The target is a DUF6966 domain-containing protein from Burkholderiales.

Target sequence: MKNINRIKIVMGRMAELLNFGGYSDWARSLQKLKLEIEGSFGPTVATILAMYGGMGSLNDVVLYKDGQPLVEENIELDILRCELYHLCHGI

Starting minibinder: MEADEALEKLEELKKESKVYRPFILYIMNAIRYLKGDTSKYTVEQLEEQAEGALNLLKELIEMAEKKNDEKAKEILETAYEVVKSFLEVIRSN

This is the structural model for those sequences.
């Protein structure tokens, strides 16, 4: 069973956090994939999962405001990106 | 070595603190990239990642100082010196 609606909700919230923290390119990528996931689930999930590996990946994002690392926003982003990973693996 | 030891201590801090966890993940990844097979990355990518890690570590050390968290401060200062050492090697090549 695919939980596409939860995936879209998580991706949407992540995009909001990324925009707030100055990562507009990441946010745009997630919004595009969110629009595509119902029509092309397999390829879209593969693209999402590829975002978790390597330097500059989703796991290398830290949100800043005015030169200071945000606390609550980074905690939320960490929870969401872990959830998205598990949802894409069908866990 | 010093990098492996720093990663062990950072892992402990990550497991113990929700506040530090997302930041520690970034720092541990930066050390892994610098310690591992760097042929996959440009010098500019490695420099940017290391400089980002040093900047974040500076902020976290200040946070630990304000909270009088000497254990976290010591771990973060060790990680700072490890990343700085890698960055110096990268720049000398």
């Amino acid at each position: 069973m695919k939980n596409i609606n939860r995936i879209k909700i998580v991706m949407g919230r992540m995009a909001e956090l990324l925009n707030f923290g100055g990562y507009s390119d990441w946010a745009r990528s997630l919004q595009k994939l969110k629009l595509e996931i119902e029509g092309s689930f397999g390829p879209t999930v593969a693209t999402i999962l590829a975002m978790y590996g390597g330097m500059g990946s989703l796991n290398d994002v830290v949100l800043y405001k005015d030169g200071q690392p945000l606390v609550e926003e980074n905690i939320e982003l960490d929870i969401l990106r872990c959830e998205l990973y598990h949802l894409c693996h069908g866990i | 070595m010093e990098a492996d030891e720093a990663l062990e201590k950072l892992e402990e801090l990550k497991k113990e603190s929700k506040v530090y966890r997302p930041f520690i993940l970034y720092i541990m990844n930066a050390i892994r990239y610098l310690k591992g097979d760097t042929s996959k990355y440009t010098v500019e990518q490695l420099e940017e990642q290391a400089e980002g890690a040093l900047n974040l570590l500076k902020e976290l050390i200040e946070m630990a100082e304000k909270k009088n968290d000497e254990k976290a401060k010591e771990i973060l200062e060790t990680a700072y010196e490890v990343v700085k050492s890698f960055l110096e090697v990268i720049r000398s090549n």

All structures and binding effects described here were computed, and none has been tested experimentally.

## Mutant 1

N55I+L56M was predicted to bind worse than the starting design. In the binder's third helix, Asn55 had grazed target Tyr64 and Leu56 had rested against target Pro69. The mutant could not be placed reliably on the target, so its contacts offered no explanation.

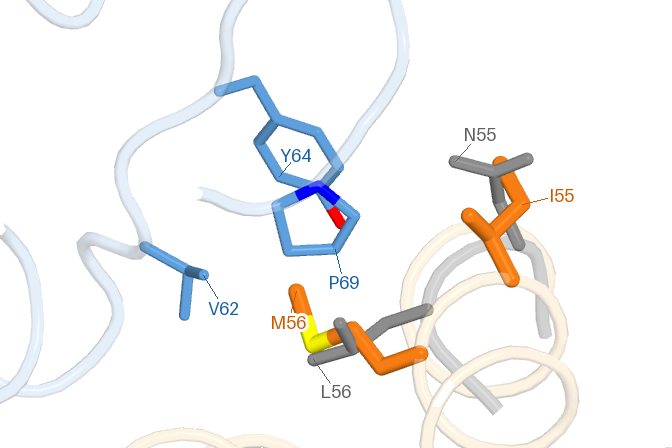
N55I+L56M near target Val62, Tyr64 and Pro69, with old side chains gray, new ones orange and target residues blue. Each close-up shows one of several predicted models, with close polar atoms joined by dashes; some don't hold up in repeat predictions, and the text doesn't count them.

## Mutant 2

N55K+E59D+S85E left predicted affinity about the same. Binder Asp59 kept the glutamate's contact with target Pro69 and added a hydrogen bond to target Tyr64, but binder Leu56 lost touch with that proline. Lys55 only skimmed the target, and Glu85 lay outside the interface. The starting design remained the running best.

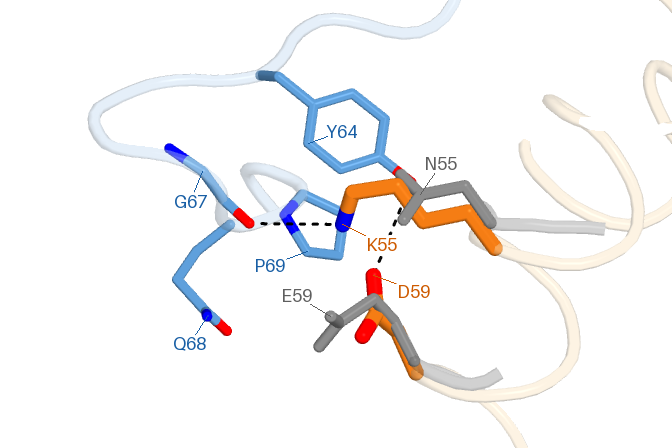
N55K+E59D beside target Tyr64, Gly67 and Pro69.

## Mutant 3

With V19F+F23D, predicted affinity fell sharply. Binder Val19, in a loop, had only brushed the target, whereas Phe23 in the second helix had nestled against target Val62, Pro69 and Asn74. No dependable binding mode emerged. Putting a carboxylate on that largely nonpolar patch was a plausible cause, though the bulkier Phe19 may have contributed.

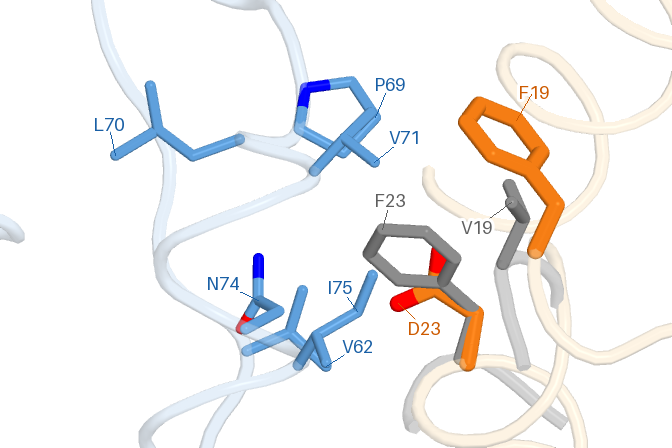
V19F+F23D superposed on the earlier pose, with target Val62, Pro69, Val71 and Asn74.

## Mutant 4

T38A+E59W was predicted to bind far better and became the running best. Binder position 38 made no lasting target contact before or after. At position 59, glutamate had touched target Pro69, while tryptophan covered both Pro69 and Val71. A broad indole suits such nonpolar side chains, making it the likelier contributor. Binder Asn29 also gained a hydrogen bond to the backbone of target Asn59.

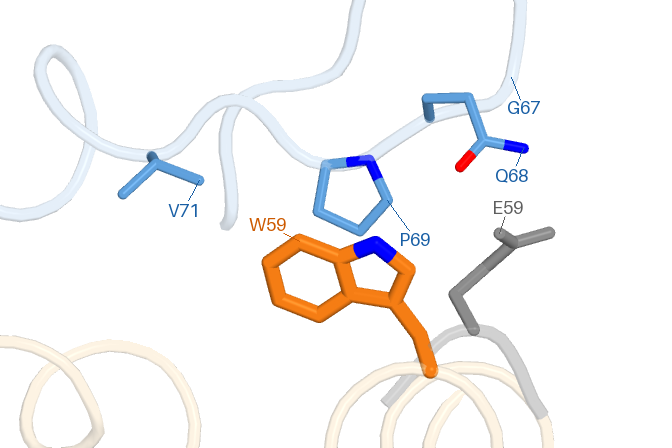
E59W beside target Gln68, Pro69 and Val71.

## Mutant 5

Y26R+W59D underperformed the running best in silico by a wide margin. Arg26, in the binder's second helix, lay against target Asp60 and Val62 as tyrosine had. Asp59 retained target Pro69 but not Val71, and hydrogen bonds from binder Tyr41 and Gln49 disappeared. Reduced nonpolar coverage may have mattered in this combination.

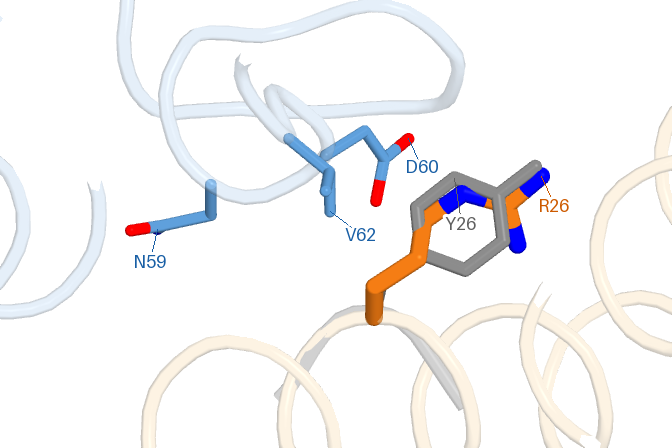
Y26R beside target Asn59, Asp60 and Val62.

## Mutant 6

Predicted affinity rose with I24A+Y26R, which became the running best. Binder position 24 stayed outside the interface. Arg26 preserved the tyrosine's packing and hydrogen-bonded to the backbone of target Asp60, an acidic residue that should welcome a nearby positive charge. Binder Trp59 gained a hydrogen bond to target Gln68.

The Tyr41 and Gln49 bonds vanished here too, so their loss alone could not explain mutant 5. The contrast implicated W59D there, although I24A might have helped here.

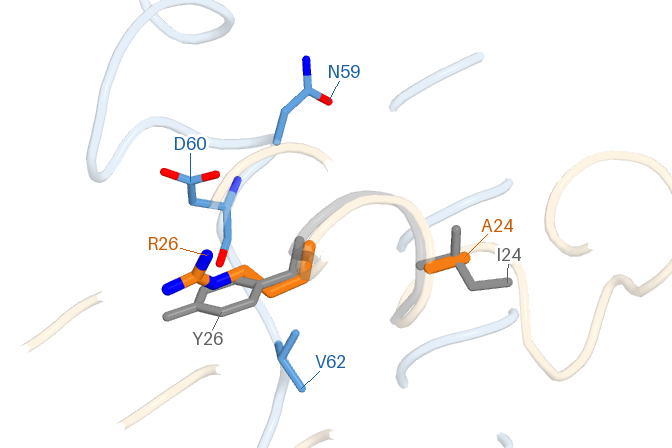
I24A+Y26R with target Asn59, Asp60 and Val62.

## Mutant 7

The modelled interface deteriorated greatly with P22N+Y33L, both in the binder's second helix. Replacing a proline that had sat against target Asn74 and Asp78, Asn22 hydrogen-bonded to Asn74, Arg81 and the Val61 backbone. Leu33 still touched target Met55 but lacked the tyrosine's hydrogen bonds to Asp60 and the Gly54 backbone. The new polar contacts apparently did not compensate for losing the hydroxyl, the rigid proline, or both.

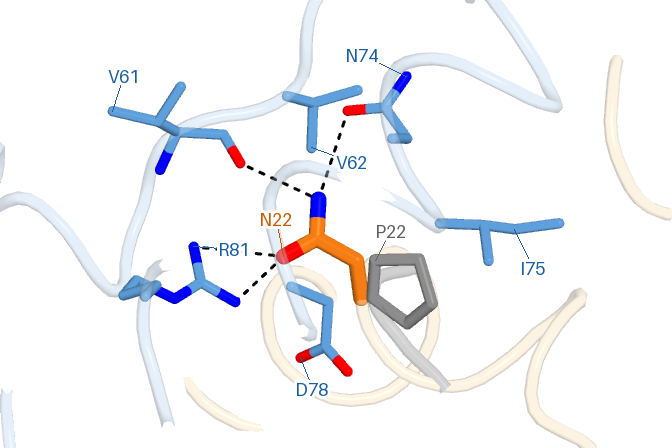
P22N among target Val61, Asn74, Asp78 and Arg81.

## Mutant 8

Q45E+Q49E+W59D decreased predicted affinity. Both glutamates stayed against target Met55, but Glu49 brought negative charge close to target Asp60. Binder Asp59 exchanged the tryptophan's contacts with target Gln68 and Val71 for a hydrogen bond to Tyr64. Binder Leu25 and Asn29 also lost contacts with target Asn59. With so much acid added to the third helix at once, no single cause could be identified.

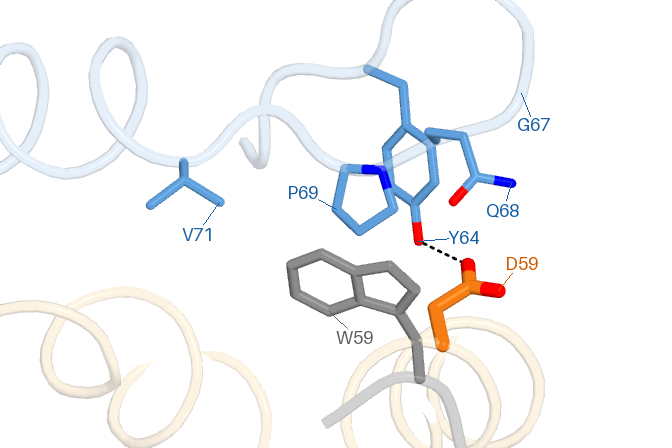
W59D beside target Tyr64, Gln68, Pro69 and Val71.

## Mutant 9

P22D+F23W+L25I was predicted to bind far worse. These second-helix binder positions had contacted target Asn74 and Asp78, Val62 and Asn74, and Asn59, respectively. The mutant's placement was too uncertain to interpret. Asp22 might have repelled target Asp78, or Trp23 might have been too large for the phenylalanine's site.

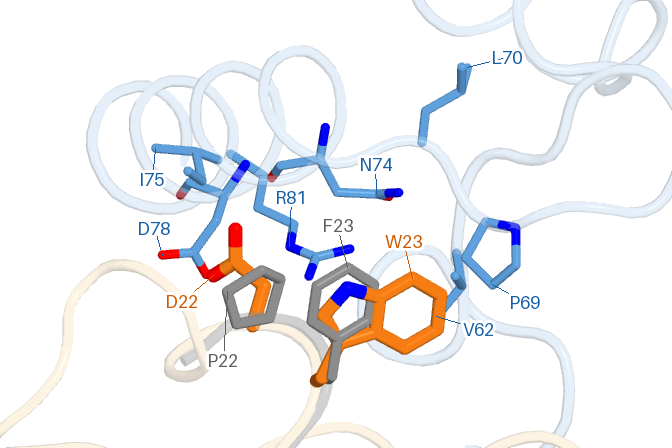
P22D+F23W superposed on the earlier pose, with target Val62, Asn74 and Asp78.

## Mutant 10

For P22G+F23Y, predicted affinity dropped steeply. Binder Gly22 gave up the proline's packing, merely grazing target Asp78 and Arg81. Tyr23 kept the aromatic contacts, reached target Pro69 and hydrogen-bonded to Asn74. Since the tyrosine appeared to fit, suspicion fell on glycine, which offers no side chain and could loosen the start of the helix.

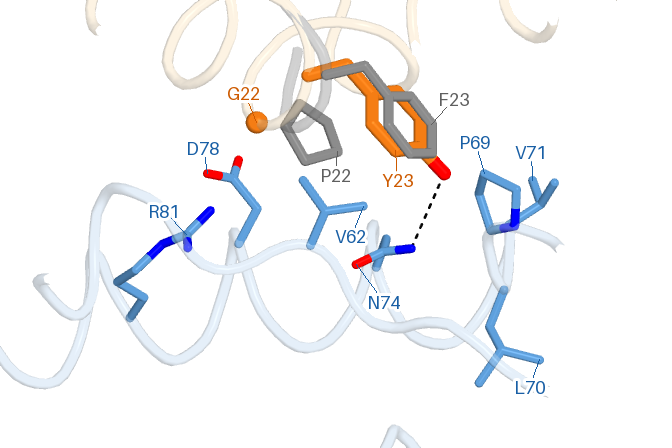
P22G+F23Y near target Val62, Pro69, Asn74 and Asp78.

## Mutant 11

L25K+R26E+Y33R underperformed badly in silico. Binder Lys25 left target Asn59 for a salt bridge with Asp78, but also approached the positive Arg81. Binder Glu26 set acid against target Asp60. Arg33 formed a salt bridge with that aspartate while losing the tyrosine's hold on the target's Gly54 backbone. The new ion pairs seemingly could not offset the repulsions and the missing aromatic ring.

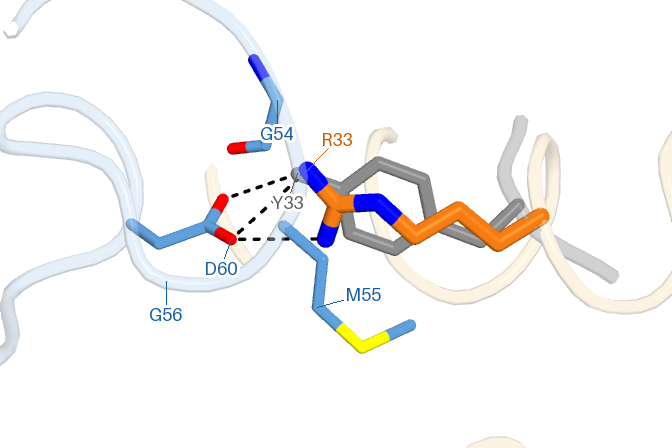
Y33R beside target Gly54, Met55 and Asp60.

## Mutant 12

A large decrease in predicted affinity followed K18W+Q45T+W59D. Binder Trp18 reached from its loop to target Ile79, whereas the shorter Thr45 lost target Met55. Asp59 again traded target Gln68 and Val71 for Tyr64. As in mutant 8, binder Leu25 and Asn29 lost contacts with target Asn59, hinting that the second helix sat less snugly.

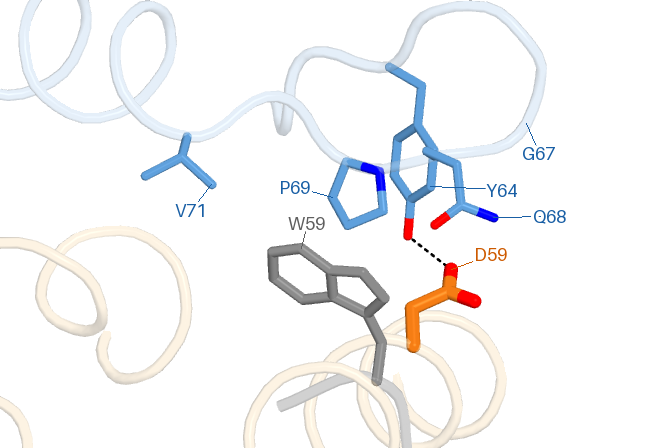
W59D with target Tyr64, Gln68, Pro69 and Val71.

## Mutant 13

E2T+R21K+Q49D outperformed the running best in silico and replaced it. Binder Thr2 was away from the interface, and Lys21 preserved the arginine's packing and salt bridge with target Asp78. Binder Asp49 stayed against target Met55 despite the nearby negative Asp60. Binder Tyr41 regained its hydrogen bond to the Met55 backbone, while Arg26 lost its bond to the Asp60 backbone. These shifts did not clearly explain the gain, but acid at position 49 was evidently tolerable.

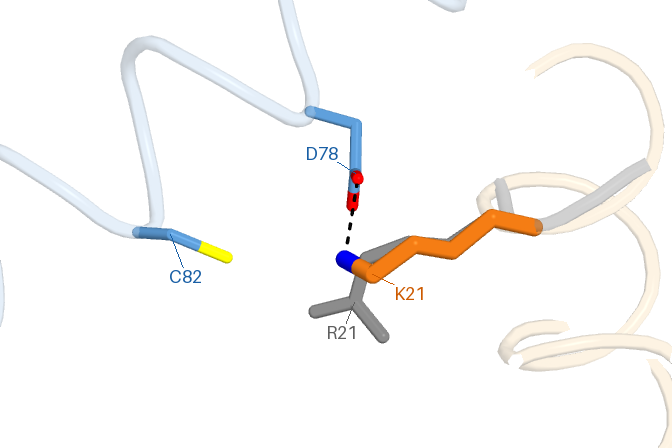
R21K beside target Asp78 and Cys82.

## Mutant 14

Predicted affinity hardly changed with M1P+L25I+W59D, and the running best stood. Binder Pro1 made no steady contact, and Ile25 touched target Asn59 more lightly than leucine had. Asp59 made its familiar exchange of Gln68 and Val71 for Tyr64, but this time binder Lys18, Val19 and Phe23 settled against target Ile75, Val71 and Pro69, respectively. That packing may have compensated, suggesting that the tryptophan's value depended on its surroundings.

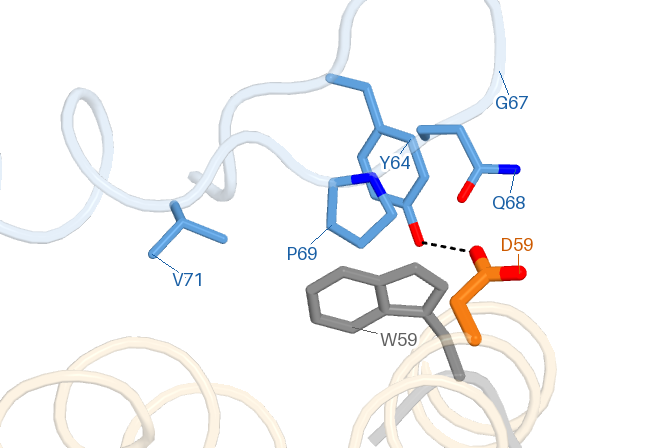
W59D near target Tyr64, Gln68, Pro69 and Val71.

## Mutant 15

D4E+V43K performed much like the running best in silico and was not kept. These positions, in the binder's first and third helices, had no persistent target contact before or after, consistent with the lack of effect.

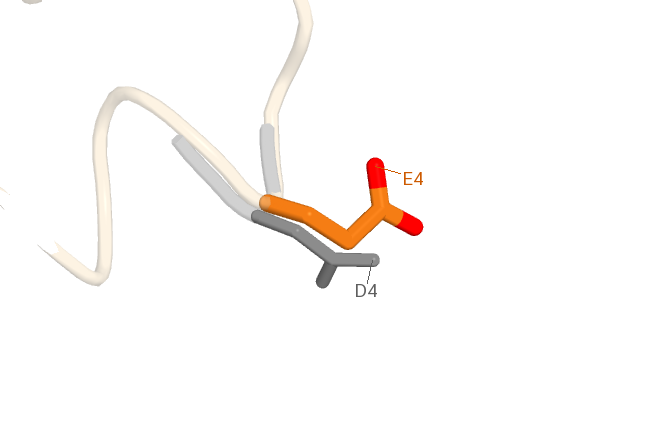
D4E, with no target residue close enough to draw.

## Mutant 16

The modelled interface was neither better nor worse with V19I+L25I. The extra carbon of binder Ile19 firmed up a glancing contact with target Ile75, while Ile25 eased away from target Asn59. Both changes were conservative and their effects presumably small, so neither was carried forward.

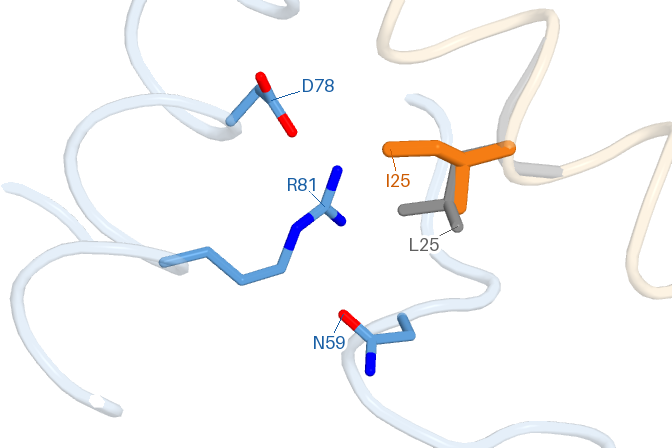
L25I near target Asn59, Asp78 and Arg81.

## Mutant 17

Predicted affinity fell a long way with R26I+L46V. Binder Arg26 had stretched across target Asp60 and Val62, whereas Leu46 had only skirted target Met55. The complex could no longer be modelled with confidence. Isoleucine, short and branched near the backbone, may have been unable to cover the surface that tyrosine and arginine had both reached.

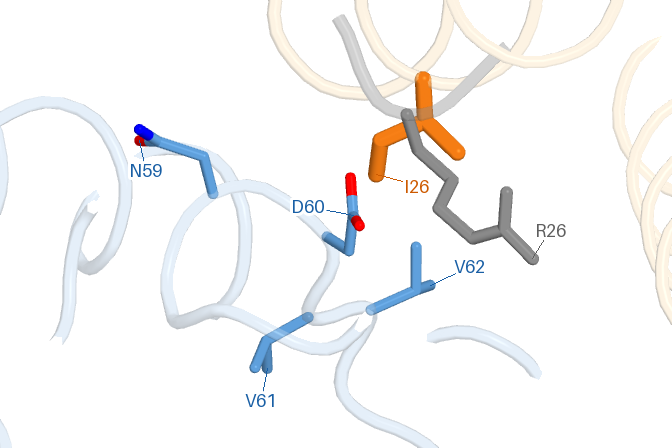
R26I beside target Asn59, Asp60 and Val62.

## Mutant 18

D4E+V19I+L25I was predicted to bind about as well as the running best, which was retained. Binder Glu4 stayed clear of the target, and Ile25 again only brushed target Asn59 and Asp78. This time Ile19 touched target Val71 and Ile75 as lightly as valine had, suggesting that its firmer contact in mutant 16 was marginal.

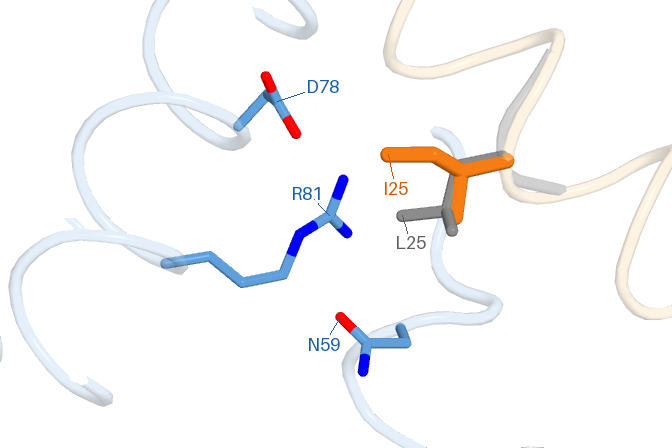
L25I with target Asn59, Asp78 and Arg81.

## Mutant 19

With R26I+Y41V+Q45V, the modelled interface deteriorated severely. Besides removing binder Arg26, the substitutions took away Tyr41, a loop residue that had leaned on target Met55 and hydrogen-bonded to its backbone, and Gln45, which had grazed it. No trustworthy arrangement of the complex was found. The parallel with mutant 17 pointed to Ile26, though it was never tried alone.

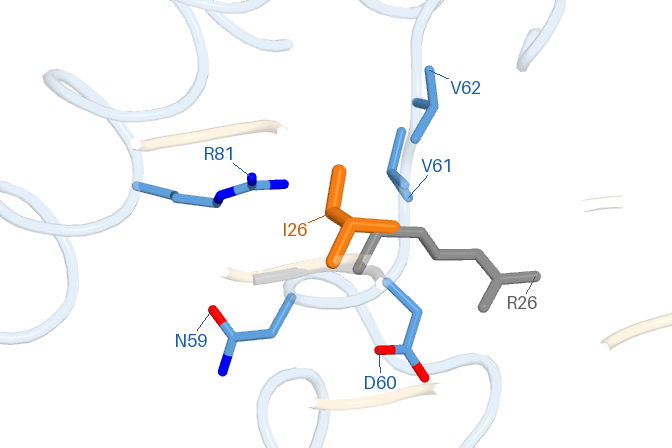
R26I near target Asp60, Val62 and Arg81.

## What the target favors

The best design overall was mutant 13, carrying E2T+R21K+I24A+Y26R+T38A+Q49D+E59W, and it was predicted to bind far better than the starting design.

Final sequence: MTADEALEKLEELKKESKVYKPFALRIMNAIRYLKGDASKYTVEQLEEDAEGALNLLKWLIEMAEKKNDEKAKEILETAYEVVKSFLEVIRSN

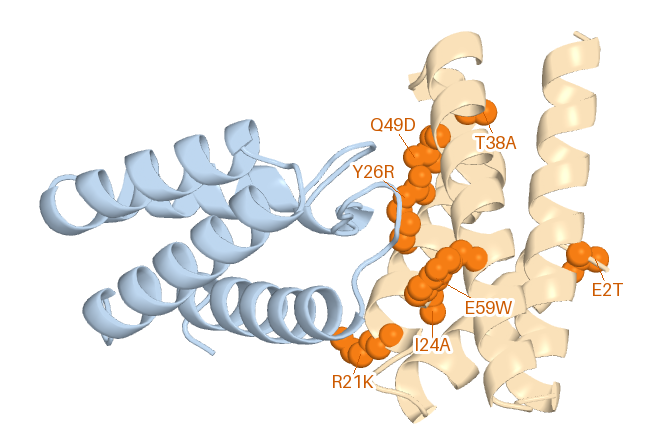
The final complex, with the target pale blue, the binder pale orange and side chains that differ from the start as orange spheres.

The predictions favored an interface built on the binder's second helix. There, position 21 suited lysine or arginine opposite target Asp78, followed by a compact Pro22 against Asn74 and Asp78 and an aromatic Phe23 against Val62 and Asn74. Binder position 26 suited arginine or tyrosine, large enough to span target Asp60 and Val62. Binder Asn29 and Tyr33 supplied hydrogen bonds to Asp60 and the neighboring backbone, with Tyr33 and Tyr41 also covering target Met55. On the third helix, Trp59 over target Pro69 and Val71 accompanied the largest predicted gain, although aspartate was tolerated there in some backgrounds.

Conservative changes at binder positions 19 and 25 made little predicted difference. The models argued against replacing Pro22 or Tyr33, against acid at 23 or 26, against isoleucine at 26, and against giving up close packing merely to add polar contacts. Because every mutant combined substitutions, these preferences remain inferences.